Redesigning a minibinder against NapF, one residue at a time

The target was the ferredoxin-type protein NapF from Pseudorhizobium.

Target sequence: MPMGILSRRDFLRARTQSAPRVLPPGFVGPRPDACSNCRLCIDHCPTSILIADEQGGPAVDFSRGECTLCGECRAACPHSEDLFDAAFAFPHHAQIEAGCLTHRGVDCQACRDHCPTTAIRFRPRIGGPFQPEIDVDACNGCGACIAVCPVGAVSVTARQELVDA

Starting minibinder: GSEEAEMLLRFFRRPSKEGNIQGVMNLFHRFVRGVKEGKIKDSEDYEEFMRLFKEYIKKHPEEVKEYLEKYARYESDIKRILLKLLEEVLQ

Computed backbone of the complex, before any changes:
């Protein structure tokens, strides 16, 4: 840890360097007036992908596995009417990063083989292995493709329509 | 093994499965994957899961059809199995 006094600039840099928190499906955020940090959502996740976040409440860690969209986290939450919206859906989709093995000339289709909605197609190309493409409208954000990726080249990203506006 | 099967079977015994087509289908995909990968080896677990899943799609055939149109747009082993099951339970 640095020995100096943190400036406002240092605080903003630390905030911007933090990875965006992935929330359980439908979870609107750990509002202090509703979320008691009871860990019931975490304890009831059947695939054990929910972890406690430093800012309170749960976060999703897809490196631990996939979300089955089962709804157990919402059902376990005693304040679910305040903390989960009715849609019970992720506001993100999967994204293929530059580290994908197919971008390095290595055959791999693990992400397609694990996608339950068939959102991942592999496009042919001349002179190399087929490369993955995400149909964002078919992706439900479950993270199965992230957990199975051998090199961690799959991430989630928010839908960009609102950012462009 | 039995831990994977028990997790999958427990879902169908909870009321939260109602109205949750996405969860049911993600779970079905995980089940098929578990059979292929050898994590679900017990024939009794396989038969019980299939019975519960068929009961669900019999009760919710329009939700299954809508899911296929929106989410399962491309050919896959899972889609073929699901379509065959849908034909069986709608007879």
């Amino acid at each position: 840890m640095p020995m100096g006094i943190l400036s406002r600039r240092d605080f903003l840099r630390a905030r911007t360097q933090s990875a965006p928190r992935v929330l359980p499906p439908g979870f609107v955020g750990p509002r202090p007036d509703a979320c008691s940090n009871c860990r019931l959502c975490i304890d009831h996740c059947p695939t054990s992908i929910l972890i406690a976040d430093e800012q309170g409440g749960p976060a999703v860690d897809f490196s631990r596995g996939e979300c089955t969209l089962c709804g157990e986290c919402r059902a376990a939450c005693p304040h679910s009417e305040d903390l989960f919206d009715a849609a019970f859906a992720f506001p993100h989709h999967a994204q293929i990063e530059a580290g994908c093995l197919t971008h390095r000339g290595v055959d791999c289709q693990a992400c397609r083989d694990h996608c339950p909605t068939t959102a991942i197609r592999f496009r042919p190309r001349i002179g190399g292995p087929f490369q993955p493409e995400i149909d964002v409208d078919a992706c439900n954000g479950c993270g199965a493709c992230i957990a199975v990726c051998p090199v961690g080249a799959v991430s989630v990203t928010a839908r960009q329509e609102l950012v462009d506006a | 093994g039995s831990e994977e099967a028990e997790m999958l079977l427990r879902f169908f015994r909870r009321p939260s499965k109602e109205g949750n087509i996405q969860g049911v289908m993600n779970l079905f995909h995980r089940f098929v994957r578990g059979v292929k990968e050898g994590k679900i080896k017990d024939s009794e677990d396989y038969e019980e899961f299939m019975r519960l899943f068929k009961e669900y799609i019999k009760k919710h055939p329009e939700e299954v059809k809508e899911y296929l149109e929106k989410y399962a747009r491309y050919e896959s082993d899972i889609k073929r199995i699901l379509l065959k099951l849908l034909e069986e339970v709608l007879q």

All structures and effects on binding described here came from a structure prediction model, and none was measured.

The first variant, H29I, was much less likely to bind than the starting design, by the model. The binder's H29, in its second helix, had rested against the target's H114, C115 and P116. With isoleucine there, the model could no longer place the binder with confidence. A flat, polar ring may suit this patch better than a branched, oily side chain.

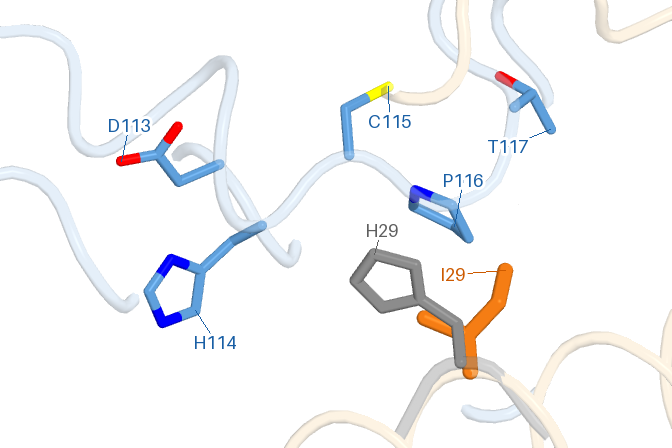
H29I laid onto the earlier pose near target residues D113 to T117, with the old side chain gray, the new one orange and the target blue. These views use one predicted model apiece and draw its polar contacts as dashes; only those that persist from model to model count as bonds in the text.

Q22E, in the same helix, lowered the predicted chance of binding. The glutamine had leaned on the target's L69 and hydrogen bonded to its N140, whereas glutamate only grazed them. The two side chains have nearly the same shape, so the loss probably came from replacing a neutral amide, which can donate hydrogen bonds, with a charged group that only accepts them.

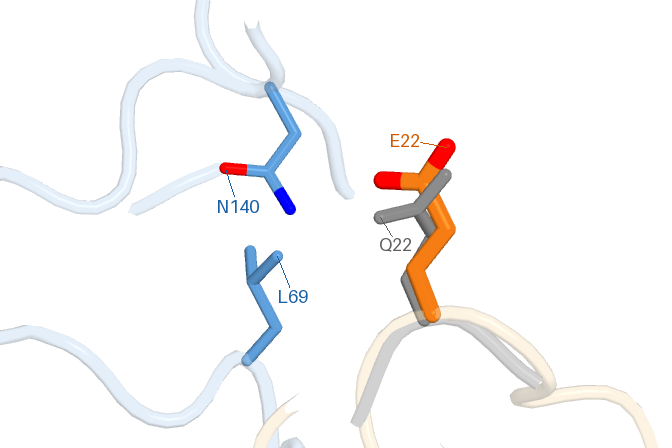
Q22E beside the target's L69 and N140.

With S16G in the first helix, the model judged the binder less likely to bind. The serine had hydrogen bonded to the target's E72, and glycine made no lasting contact. The missing bond was one possible cause, but glycine also makes a backbone more flexible and may have loosened the helix.

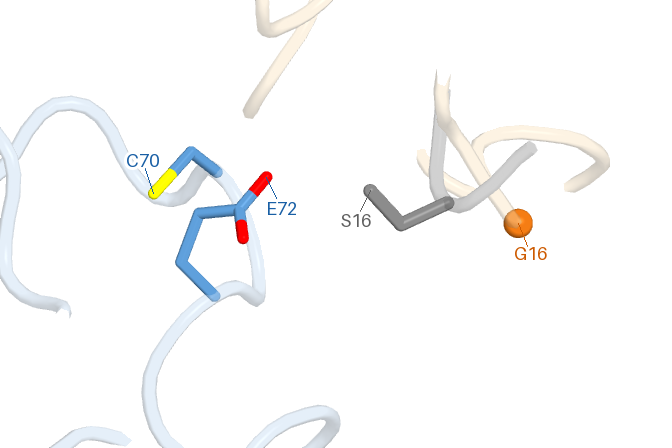
S16G with the target's C70 and E72.

N20H, in the loop between the first two helices, made binding less likely in the model. The asparagine had hydrogen bonded to the backbone of the target's L69 and C70, while histidine merely brushed L69, A87 and F88. Elsewhere, the binder's E18 gained a salt bridge to the target's R74, and its Y67 a hydrogen bond to the backbone of P116. These did not compensate, suggesting that the small amide's fit against the target's backbone mattered more.

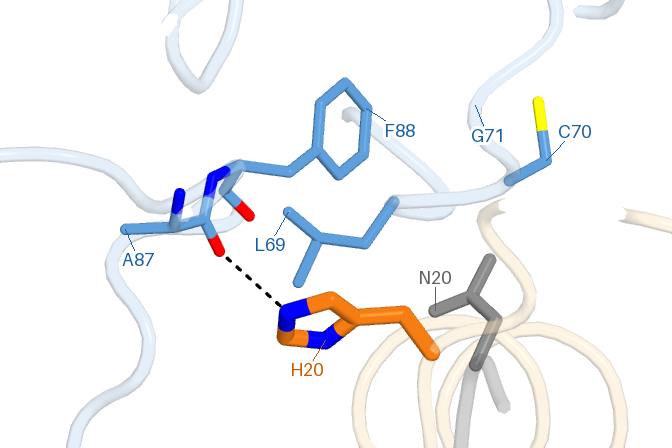
N20H among the target's L69, C70, G71, A87 and F88.

The R30H variant was also less likely to bind, by the model. This arginine in the second helix had formed a salt bridge with the target's E66. Histidine kept a hydrogen bond to E66 and settled against it, T47 and T68, and the binder's Y67 again bonded to the backbone of P116. Histidine is mostly uncharged at neutral pH, so the extra contacts apparently could not replace a true charge pair.

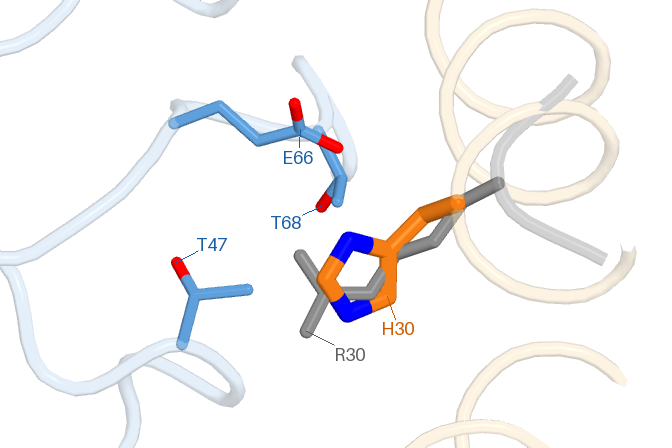
R30H with the target's T47, E66 and T68.

E37L, further along the second helix, made predicted binding far less likely. The glutamate had only skimmed the target's H114, and leucine had no consistent contact at all. So small a difference in contacts does not explain so large a drop.

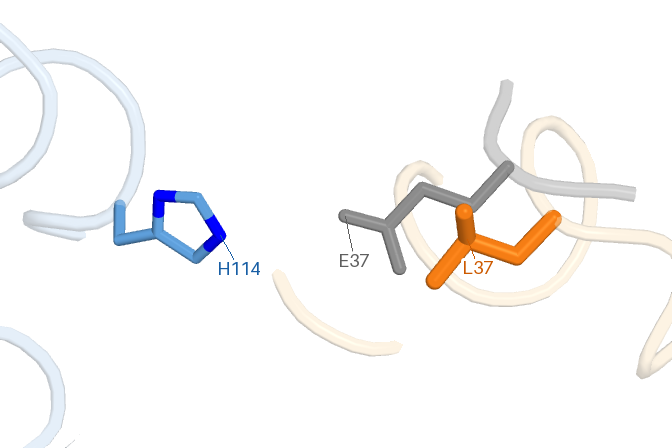
E37L near the target's H114.

Back in the loop, N20R left the binder much less likely to bind, according to the model. Arginine lay against the target's F88, but it gave up the asparagine's backbone hydrogen bonds and brought a positive charge close to the target's R74. The binder's E18 paired with R74 and its R30 pressed closer to E66, without rescuing the variant. Both replacements at position 20 had lost the backbone bonds, and charge repulsion may explain why arginine fared worse than histidine.

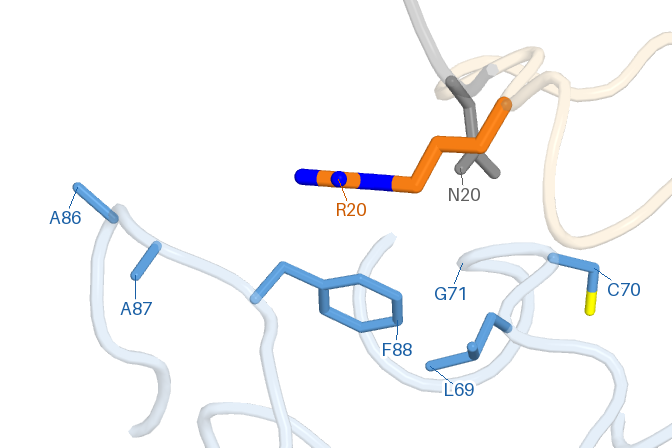
N20R with the target's L69 to G71 and A86 to F88.

R73K, in the loop after the fourth helix, left the design about as likely to bind in the model. Lysine preserved the salt bridge to the target's D135, although the backbone hydrogen bond to T118 dropped out. Either positive side chain seemed able to serve here. With nothing gained, arginine stayed.

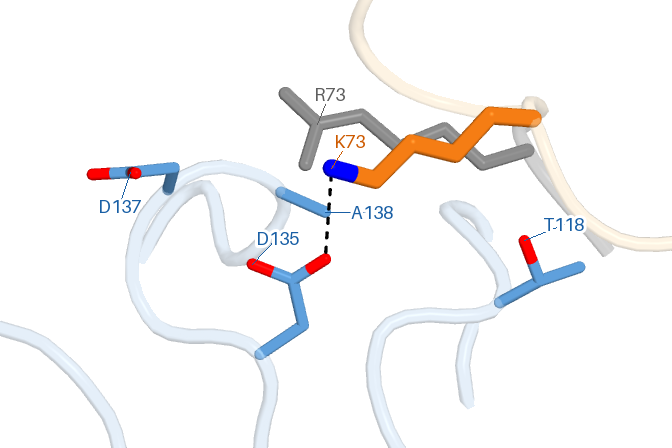
R73K with the target's T118, D135, D137 and A138.

Y71A sharply reduced the modelled likelihood of binding. The tyrosine, in the fourth helix, had lain against the target's T117 and A138 and made a backbone hydrogen bond to T118. The alanine variant had no reliable bound position. Alanine has the same backbone groups, so the ring was probably what mattered, both covering the target's surface and holding the backbone in place.

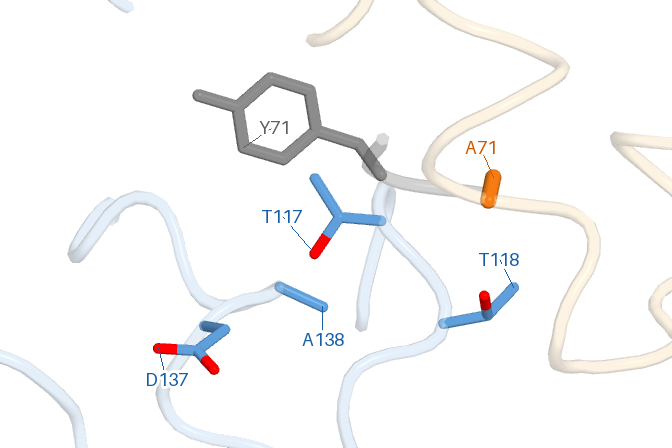
Y71A laid onto the earlier pose, with the target's T117, T118, D137 and A138.

G23T was far less likely to bind, by the model. The glycine sat in the second helix, in light contact with the target's T68, L69 and C70, and with threonine the model found no convincing way to dock the binder. A glycine can matter for the room it leaves, and a branched side chain here may have held the helix away from the target's loop.

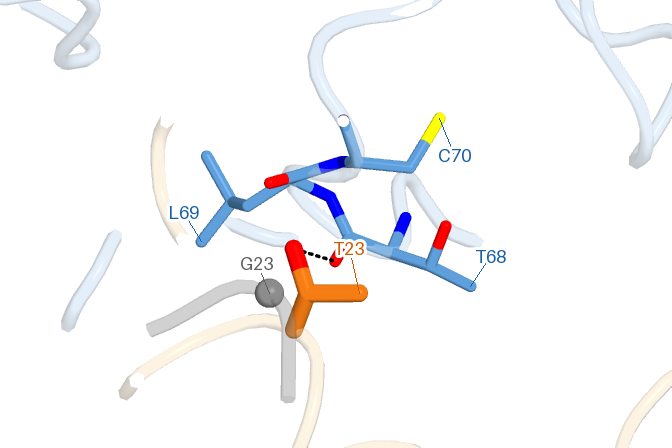
G23T beside the target's T68, L69 and C70.

For Y67T, in the fourth helix, the predicted chance of binding fell steeply. The tyrosine had made only glancing contact with the target's P116 and T117, and threonine lost even that. These contacts alone hardly account for the result. The ring may have supported neighboring binder residues, or threonine, which is poorly suited to helices, may have unsettled this one.

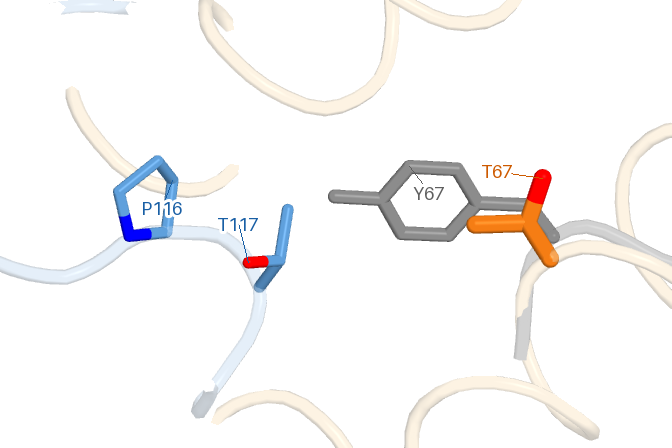
Y67T near the target's P116 and T117.

F11V, in the first helix, made the binder more likely to bind, by the model. Phenylalanine had rested on the target's C70, whereas the smaller valine reached both C70 and P46. The binder's S16 also gained a hydrogen bond to the backbone of C70. A compact hydrophobic side chain may have let the helix sit more snugly against the target. This variant replaced the starting design as the current lead.

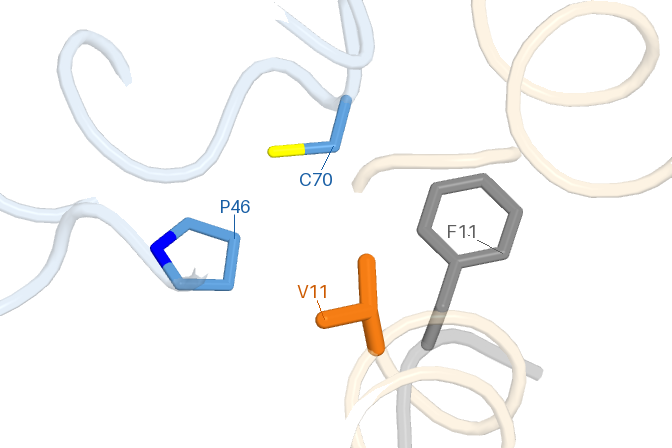
F11V with the target's P46 and C70.

Adding S16I to the current lead raised the predicted likelihood of binding again. Serine's hydrogen bonds to the target's E72 and the backbone of C70 disappeared, and isoleucine made no stable contact of its own. However, the binder's V11 now also lay against E72, and its R14 against the target's G71 and A75.

The benefit therefore looked indirect. Glycine and isoleucine both removed the serine's hydrogen bonding, yet had opposite effects, so a substantial side chain may help by shaping or steadying the helix. The comparison was imperfect, because glycine had been tried before F11V. The current lead now carried both F11V and S16I.

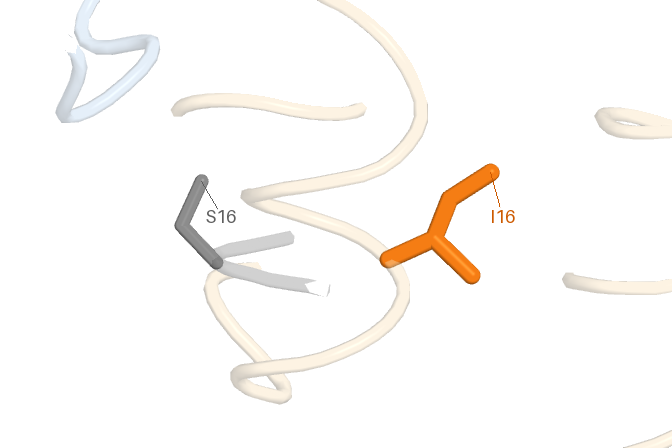
S16I with the old binder laid onto the new pose, and no target residue near enough to be drawn.

Next door, P15Y was much less likely to bind than the current lead, by the model. The proline had made only light contact with the target's C70, yet the tyrosine variant could not be docked with confidence. Proline restricts the backbone and takes up little room, so the change may have altered the first helix's shape, crowded the target, or both.

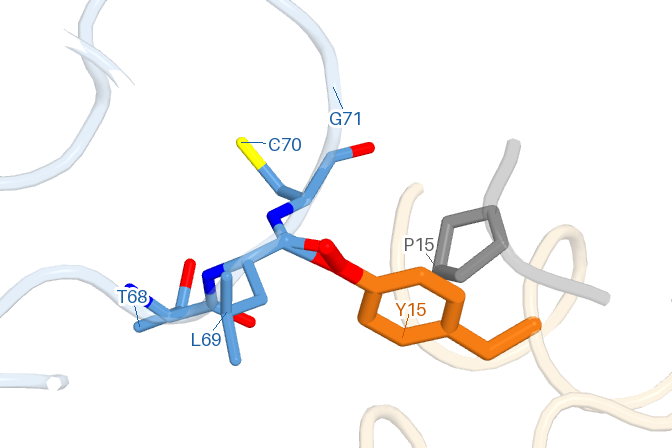
P15Y with the target's T68, L69, C70 and G71.

With S76T, in the loop after the fourth helix, binding was about as likely as before in the model. Serine and threonine both just grazed the target's T118. The binder's Y74 gained a hydrogen bond to the backbone of the target's I120 but moved off R121, and its N26 lost a bond to the backbone of C67. These shifts apparently either canceled or mattered little, and the change was not kept.

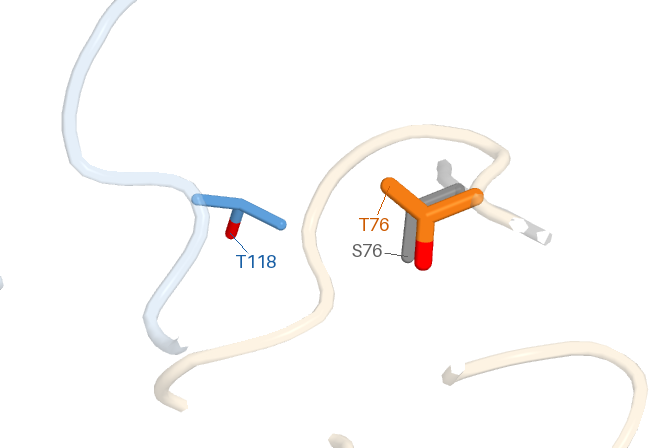
S76T next to the target's T118.

E18Q made no appreciable difference to the predicted chance of binding. In the current lead, this glutamate in the first helix formed a salt bridge with the target's R74, while glutamine had no steady partner. The bridge thus seemed to contribute little, as is common for charge pairs exposed to water. The current lead was unchanged.

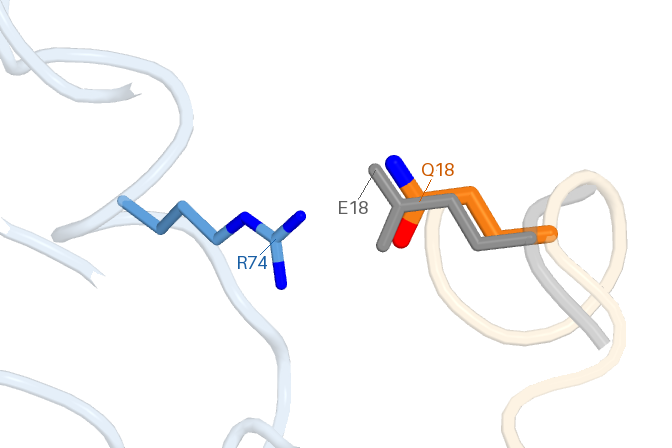
E18Q with the target's R74.

The model rated Q22R far less likely to bind. Glutamine had been hydrogen bonded to the target's N140, and with arginine no dependable complex emerged. Since glutamate had also done poorly, the position appeared to favor a neutral amide over either charge, and arginine's length may have added crowding.

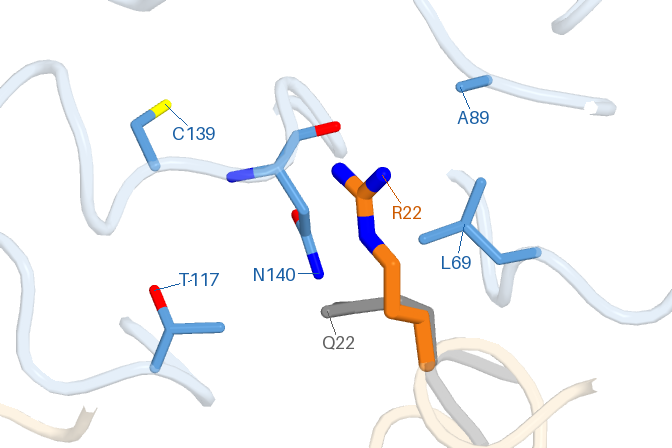
Q22R laid onto the earlier pose, with the target's L69, A89, T117, C139 and N140.

Y74A was about as likely to bind as the current lead, by the model. This loop tyrosine had rested against the target's T118 and R121, which alanine scarcely reached. Unlike the nearby Y71, its ring appeared dispensable, a reminder that a visible contact need not contribute much. The change was not carried forward.

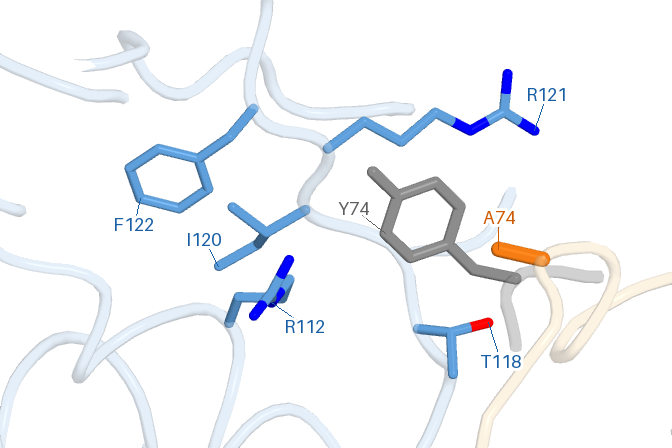
Y74A with the target's R112, T118, I120, R121 and F122.

The best design overall was the one carrying F11V and S16I, both in the first helix. The model placed it on the target with confidence and found it far more likely to bind than the starting design.

Final sequence: GSEEAEMLLRVFRRPIKEGNIQGVMNLFHRFVRGVKEGKIKDSEDYEEFMRLFKEYIKKHPEEVKEYLEKYARYESDIKRILLKLLEEVLQ

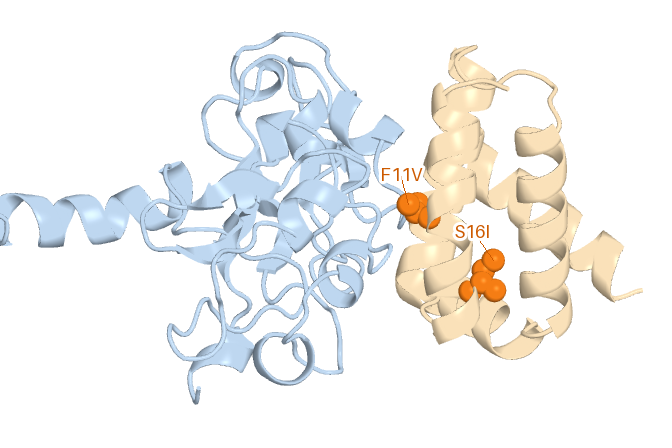
The whole final complex, with the target pale blue, the binder pale orange and the side chains that differ from the start as orange spheres.

Against NapF, the predictions favor a close fit along the target's loop from E66 to C70. On the binder, that means a small asparagine at 20 to bond with the loop's backbone, glycine at 23 to leave room, a neutral glutamine at 22 for the target's N140, and arginine at 30 to pair with E66. In the first helix, they favor a compact hydrophobic valine at 11 against the target's P46 and C70, proline at 15, and isoleucine at 16, which seems to act indirectly.

Around the target's H114 to T118, the model prefers the binder's rings, with histidine at 29 and tyrosines at 67 and 71. It also prefers glutamate to leucine at 37, for unclear reasons. Position 73 accepts arginine or lysine opposite the target's D135, and positions 18, 74 and 76 tolerated the changes tried. The binder's M7, R14, N26, L27 and R33 also contact the target in the final model, but their importance was never tested.

The predictions argue against added bulk at binder positions 15, 20 and 23, either charge at 22, a positive charge at 20 near the target's R74, and glycine at 16. They also warn against giving up the charge at 30 or the rings at 29, 67 and 71.